Side-chain substitutions in a nanobody against a cupin

The target was a cupin from Pseudonocardia sulfidoxydans.

Target sequence: MDYEQQDFASPTESREFPHGRLDLLRVAGADIGRLTLQPGWRWSDDVRPIAGTDLCEAPHFQYHVSGTLRVRTADGTEFDAVPGQVTALPSGHDAWVVGDDPVVVVDWWGASDYARGD

Starting nanobody, numbered sequentially rather than by an antibody scheme: EVQLVESGGGVVQPGGSLRLSCVASRIDVSLNPNAWYRQTPGNQRDWLATITKSGKTHYADSVKGRFTVSRDNAKNTVYLQMNSLRPEDTALYYCRDMKHDYWGQGTLVTVSS

Modelled complex:
């Protein structure tokens, strides 16, 4: 494999949805996404209508860059993800931005089809 | 300026039908997903139905089989056909552009005997 270098400032694809955007890269044969989510964002309000499922079914493997993301799993467990944390989320969750700071996460597993809708 | 204008609301008996329209200006309804929501007093807006850029449709379980979302690109209009209406369908109905988060003003639907 030859050397590859990509920058989220020049993404392969971007997807916009209410209160948020995904910037997608393809590096080393893998899709990597950066989600930028504004205060007031909630998956069930802003992405669910696009995805067409009751909960986010994508498993996620994410590094949390900034902001606080609260996650509720299908069994009703809630937790906060904060900057510096790495999370692995099972299929079947809702999530929302807590507080007034935007959430930025980098996602290796759930980015390719996130908010695609089609 | 971008506008979404809902119309077609009114009073209807249970079991009846209505067709709502959402006419867009300064945006093209064919380029983004468009969704319908409804709201009752004191509650958050509930998502009902979406039509995607490609024309694929999604529905909330509460309206699946009774409501149909569609789009006429030549008229720049999104529709919601509502059949078998029930009293719990009484609400203010909104359309939303799902890319840039534009909302209409709402059209009132009242289902009462």
């Amino acid at each position: 494999m030859d050397y590859e270098q990509q920058d989220f400032a020049s993404p392969t694809e971007s997807r916009e949805f209410p209160h948020g955007r995904l910037d997608l890269l393809r590096v080393a044969g893998a899709d990597i996404g950066r989600l930028t989510l504004q205060p007031g964002w909630r998956w069930s309000d802003d992405v669910r209508p696009i995805a067409g499922t009751d909960l986010c079914e994508a498993p996620h493997f994410q590094y949390h860059v900034s902001g606080t993301l609260r996650v509720r799993t299908a069994d009703g467990t809630e937790f906060d993800a904060v900057p510096g944390q790495v999370t692995a989320l099972p299929s079947g969750h809702d999530a929302w931005v807590v507080g007034d700071d935007p959430v930025v996460v980098v996602d290796w597993w759930g980015a390719s089809d996130y908010a695609r809708g089609d | 300026e971008v506008q979404l204008v809902e119309s077609g609301g009114g009073v209807v008996q249970p079991g009846g039908s209505l067709r709502l329209s959402c006419v867009a200006s300064r945006i093209d309804v064919s380029l983004n997903p468009n969704a319908w929501y409804r709201q009752t007093p004191g509650n958050q807006r509930d998502w009902l139905a979406t039509i995607t850029k490609s024309g694929k449709t999604h529905y909330a379980d509460s309206v699946k089989g009774r409501f149909t979302v569609s789009r006429d690109n030549a008229k720049n209009t999104v529709y919601l056909q509502m059949n078998s209406l029930r009293p719990e369908d009484t609400a203010l109905y909104y359309c939303r552009d799902m890319k840039h988060d534009y909302w209409g003003q709402g059209t009132l639907v009242t289902v009462s005997s």

All structures and changes in binding described here came from computation, not from measurement.

1. The first variant combined R96K and D101N in the binder's CDR3. R96 had formed a salt bridge with target D46 and a hydrogen bond to the backbone of target D45. D101 had hydrogen-bonded to target H19, and both had rested against target P18. The variant came out far behind in the prediction. No reliable binding mode emerged, and the pairing obscured which substitution was responsible.

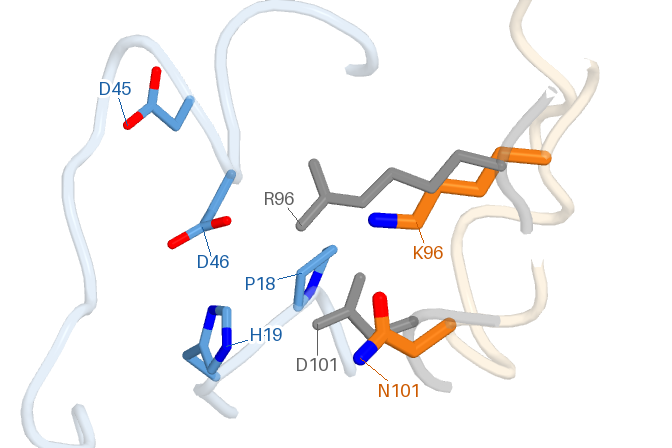
R96K and D101N near target P18, H19, D45 and D46, with old side chains in gray, new ones in orange and target residues in blue. Dashes in these pictures mark polar contacts in a single prediction; the text counts only contacts that most of the models share.

2. T50L and H58F altered CDR2, where T50 had lain against target P49 and hydrogen-bonded to its backbone, and H58 had touched target G52. The calculation strongly disfavored the pair. The binder could not be placed with confidence, perhaps because neither new side chain can hydrogen-bond to the target backbone.

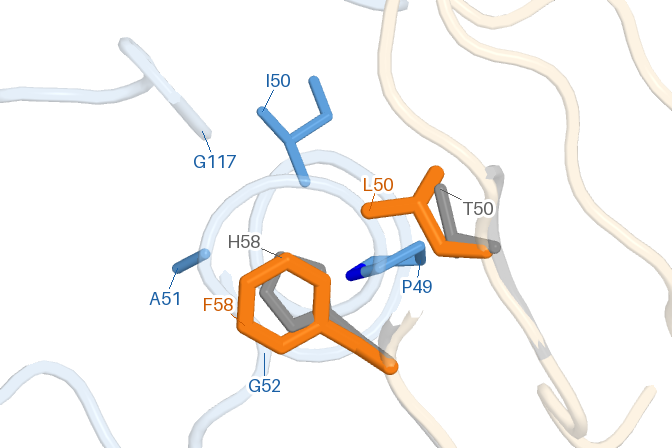
T50L and H58F, laid onto the parent's pose, beside target P49 to G52 and G117.

3. L31K replaced a CDR1 leucine that had no lasting contact with the target. Predicted binding was essentially unchanged, and the parent sequence was kept. The lysine made no steady contact either, which probably explains the indifference. Elsewhere, binder T52 met target G117, and binder D101 lost its hydrogen bond to target H19.

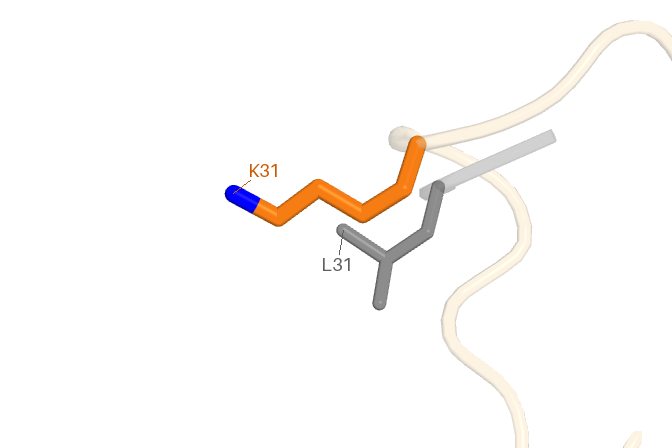
L31K, with no target residue close enough to be drawn.

4. S54Y in CDR2 came with H100Y in CDR3. S54 had hydrogen-bonded to target D118, while H100 had only grazed target E16. This variant was predicted to bind more tightly and became the parent sequence. Y54 lay against target R116, G117 and D118, whereas Y100 found no steady partner. Binder T52 traded its hydrogen bond with target D118 for one to the backbone of target G117, binder H58 reached target A51, and binder D101 lost its bond to target H19. The broad surface of Y54 was a plausible cause, though it was not tested alone.

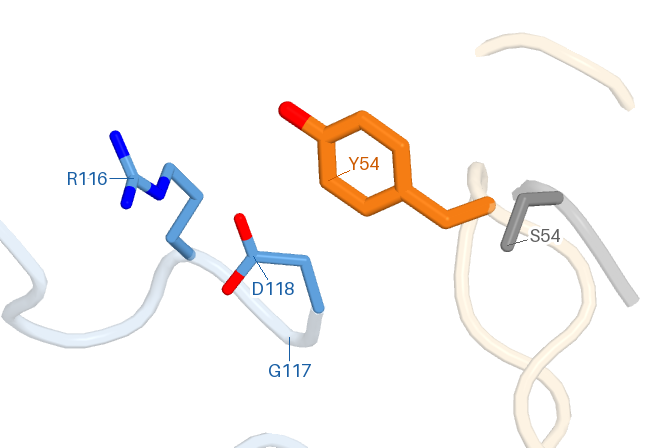
S54Y beside target R116, G117 and D118.

5. R96S shortened the binder arginine that had paired with target D46 and leaned on target P18. By the model, the variant was much less likely to bind. It had no dependable pose, presumably because serine has neither the reach nor the charge to engage the aspartate.

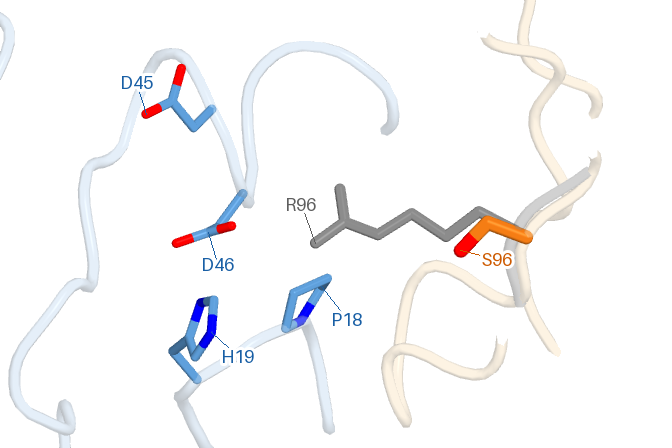
R96S, laid onto the parent's pose, near target P18, H19, D45 and D46.

6. N32Y changed a CDR1 residue without steady target contacts, and T52V changed the CDR2 threonine that had touched target G117 and hydrogen-bonded to its backbone. The calculation favored the pair, and both were carried forward. V52 sat against target G117 and D118, while Y32 stayed out of steady contact. Target G117 lost touch with binder Y54 but gained packing from binder P33 and a backbone-to-backbone hydrogen bond with binder K53. Valine has nearly the shape of threonine and may have let the loop settle differently, but an indirect effect of Y32 was also possible.

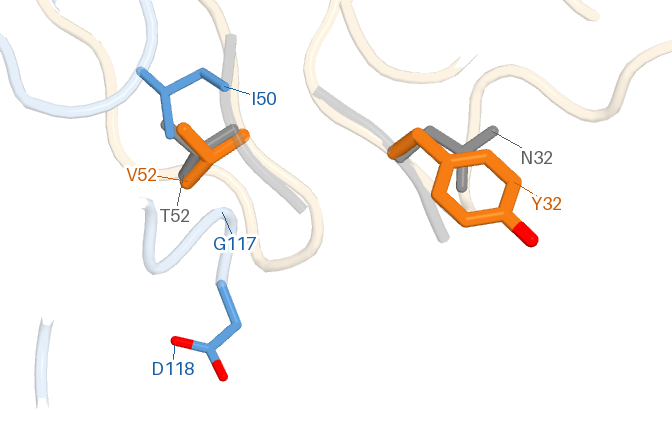
T52V and N32Y with target I50, G117 and D118.

7. H58T was paired with R96N. In the parent sequence, H58 hydrogen-bonded to the backbone of target I50 and lay against target A51 and G52, while R96 engaged target P18, D45 and D46. Much weaker binding was predicted. No credible complex formed, and losing the arginine might alone have been enough, as it was in variant 5.

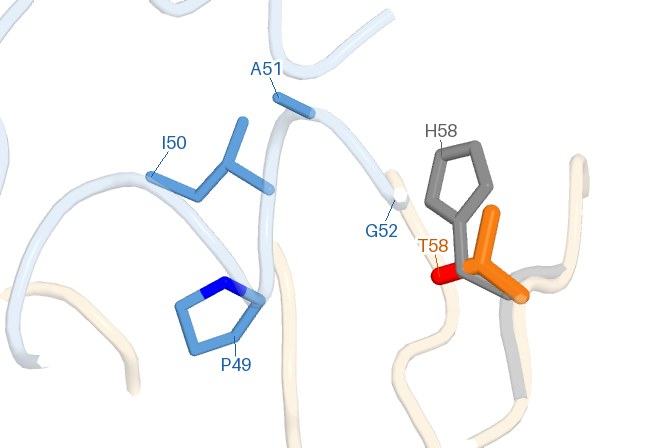
H58T, laid onto the parent's pose, beside target P49 to G52.

8. R96K was now made by itself, at the binder residue linking target P18, the backbone of D45 and the carboxylate of D46. It fell far behind the parent sequence in the prediction, with no trustworthy pose. Positive charge was apparently insufficient. Arginine's flat guanidinium group can donate hydrogen bonds to neighboring acceptors in a geometry that lysine's shorter side chain cannot copy.

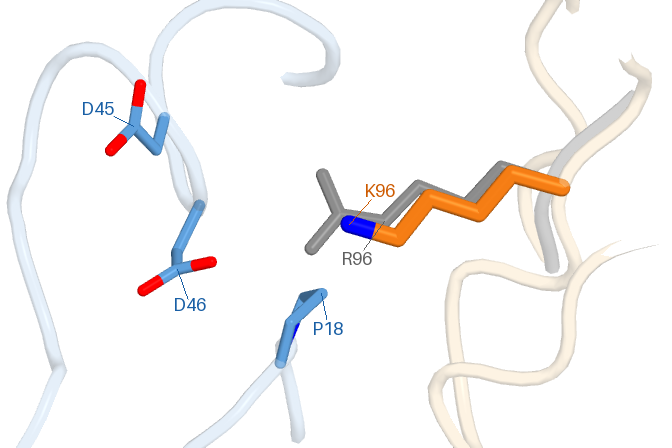
R96K near target P18, D45 and D46.

9. R96F put an aromatic ring in place of the same binder arginine, which had packed against target P18 and bonded to target D45 and D46. The variant was heavily disfavored by the calculation, and its placement was uncertain. A ring can stack on proline, but it offers no hydrogen-bond donor, so the polar contacts seemed indispensable.

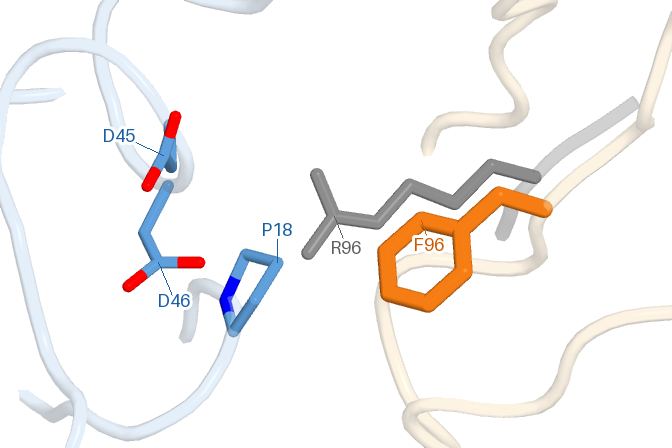
R96F near target P18, D45 and D46.

10. H58L and K99N replaced the binder histidine lying along target I50, A51 and G52 and the CDR3 lysine that formed a salt bridge with target E16. The variant was predicted to bind more weakly. L58 kept only the contact with target G52, and N99 merely brushed target E16 and F17. Losing the histidine's hydrogen bond, the salt bridge or both probably accounted for the decline.

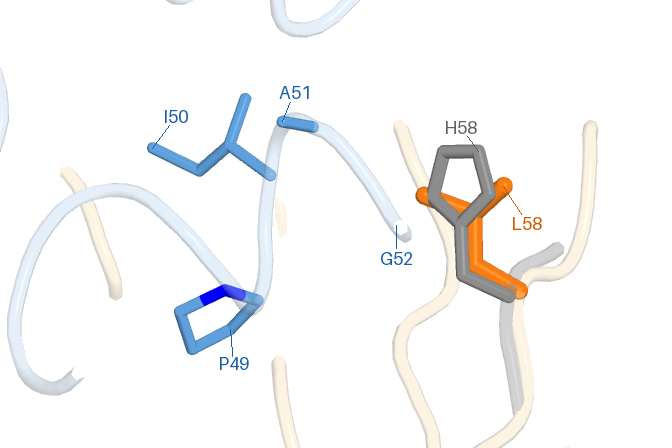
H58L beside target P49 to G52.

11. V52Y enlarged the CDR2 valine that had rested on target G117 and D118. The model made this variant far less likely to bind. It yielded no convincing pose, suggesting that a space suited to threonine or valine was too tight for tyrosine.

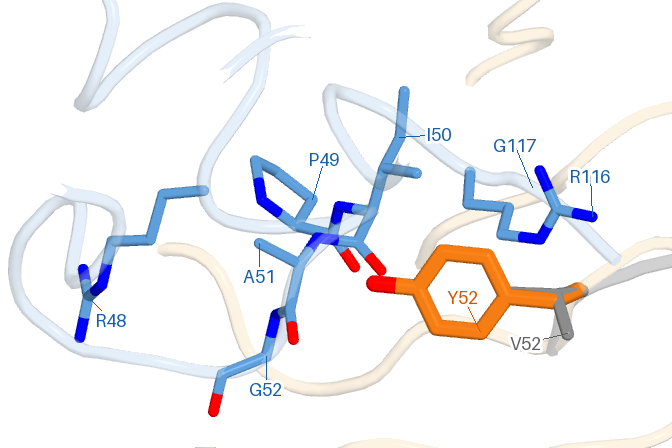
V52Y, laid onto the parent's pose, among target R48 to G52, R116 and G117.

12. Y54R and D101E changed binder residues that had touched target D118 and P18, respectively. The pair came out far behind in the prediction. R54 still touched target D118 but formed no salt bridge, E101 lay against target H19 instead of P18, and binder V52 lost contact with target D118. These modest shifts did not readily explain so large a drop.

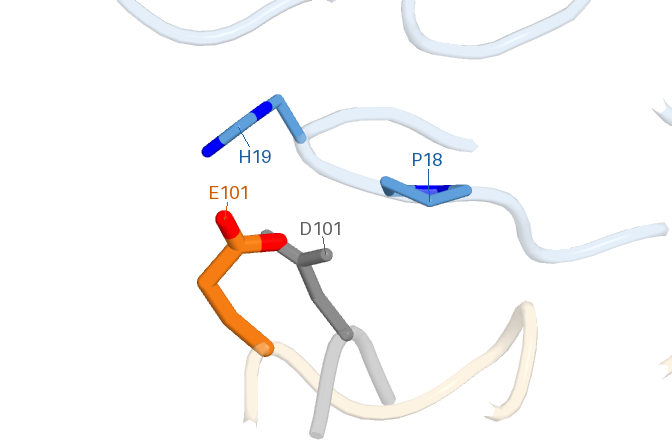
D101E near target P18 and H19.

13. H58I and K99Y removed the binder histidine's hydrogen bond to the backbone of target I50 and the binder lysine's salt bridge with target E16. The calculation disfavored this variant. I58 touched only target G52, Y99 packed against target E16, and binder P33 lost target I50. As in variant 10, packing seemed a poor replacement for the polar contacts.

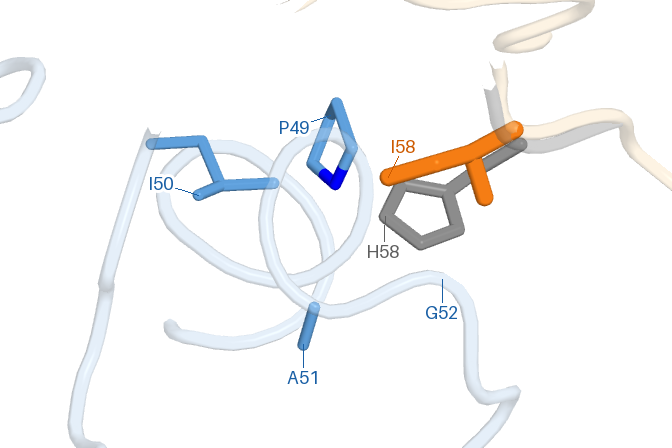
H58I beside target P49 to G52.

14. Y54I was combined with M98Y in CDR3. Y54 had rested on target D118, and M98 had nestled among target P18, P49 and I50. Predicted binding was far weaker, and no pose was reliable. A rigid ring may have fitted poorly where flexible methionine had been, although Y54I could also have contributed.

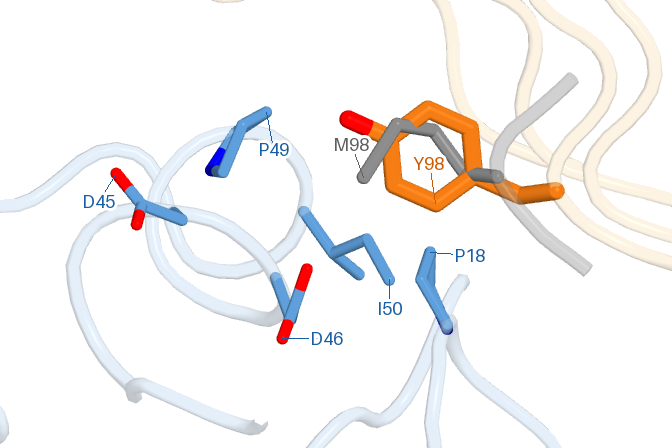
M98Y among target P18, D45, D46, P49 and I50.

15. H58G accompanied M98Y, stripping the binder side chain that met target I50, A51 and G52 and replacing the one that met target P18, P49 and I50. By the model, binding became much less likely. The complex was again poorly defined. Suspicion fell on M98Y, shared with variant 14, but neither variant isolated it.

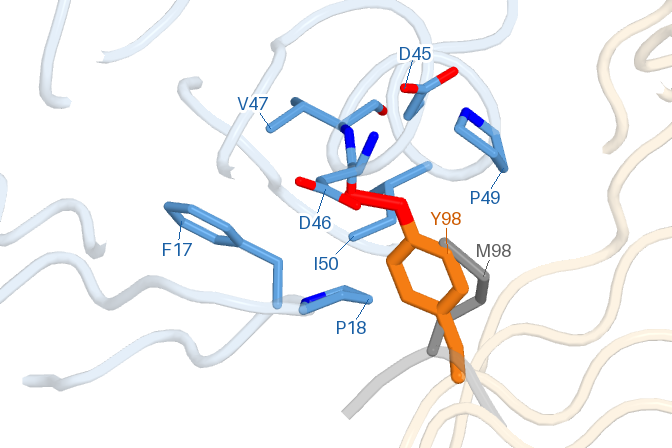
M98Y among target F17, P18, D45 to V47, P49 and I50.

16. Y54D exchanged the CDR2 tyrosine lying against target D118 for aspartate. The calculation strongly disfavored it and could not settle on a pose. The substitution removed the ring's packing surface and probably brought two repelling carboxylates together.

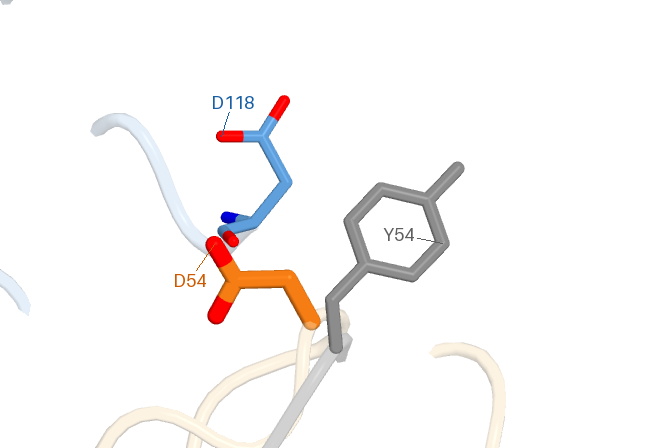
Y54D, laid onto the parent's pose, beside target D118.

17. D101G removed the CDR3 side chain that had rested against target P18. The variant came out ahead in the prediction and became the parent sequence. G101 scarcely reached target P18, so contacts did not explain the gain. Removing a negative charge near an acidic target surface may have helped, as may glycine's greater backbone freedom.

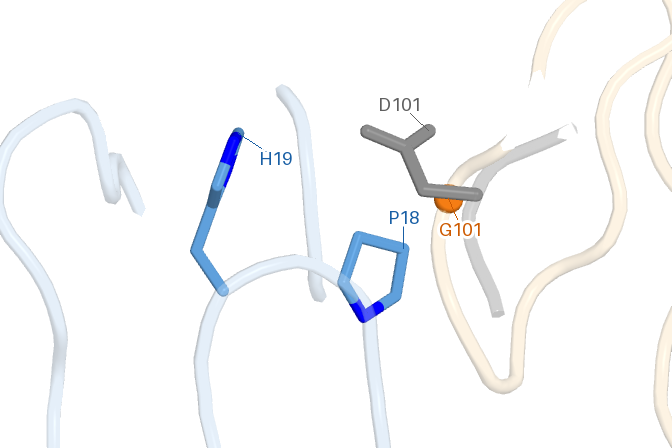
D101G near target P18 and H19.

Variant 17 was the best design overall. It carried N32Y, T52V, S54Y, H100Y and D101G, had a confidently modelled interface, and was predicted to bind much more tightly than the starting nanobody.

Final sequence: EVQLVESGGGVVQPGGSLRLSCVASRIDVSLYPNAWYRQTPGNQRDWLATIVKYGKTHYADSVKGRFTVSRDNAKNTVYLQMNSLRPEDTALYYCRDMKYGYWGQGTLVTVSS

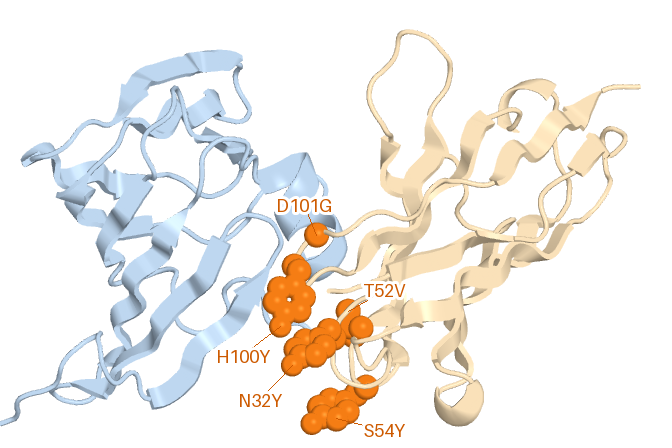
The whole final complex, with the target in pale blue, the binder in pale orange and side chains that differ from the start as orange spheres.

Above all, the predictions favored arginine at binder position 96, facing target P18, D45 and D46. Lysine, serine and phenylalanine each failed there. At target G117 and D118, they favored a compact residue at binder position 52 and tyrosine at 54, with the backbone of binder K53 supplying a hydrogen bond. At 101 they preferred glycine to aspartate.

The favored designs also kept binder T50 and H58 for hydrogen bonds to the target backbone, M98 for packing among target P18, P49 and I50, and K99 for pairing with target E16. These four were changed only in pairs, so their individual importance remained uncertain. Binder framework residues Y37, bonded to the backbone of target D45, and W47, against target R48 and P49, went untested, as did the like-charge approach of binder D61 to target D54.

The calculations argued against replacing R96, placing a bulky ring at binder position 52, setting an acid opposite target D118, and trading the polar contacts of binder H58 and K99 for packing alone.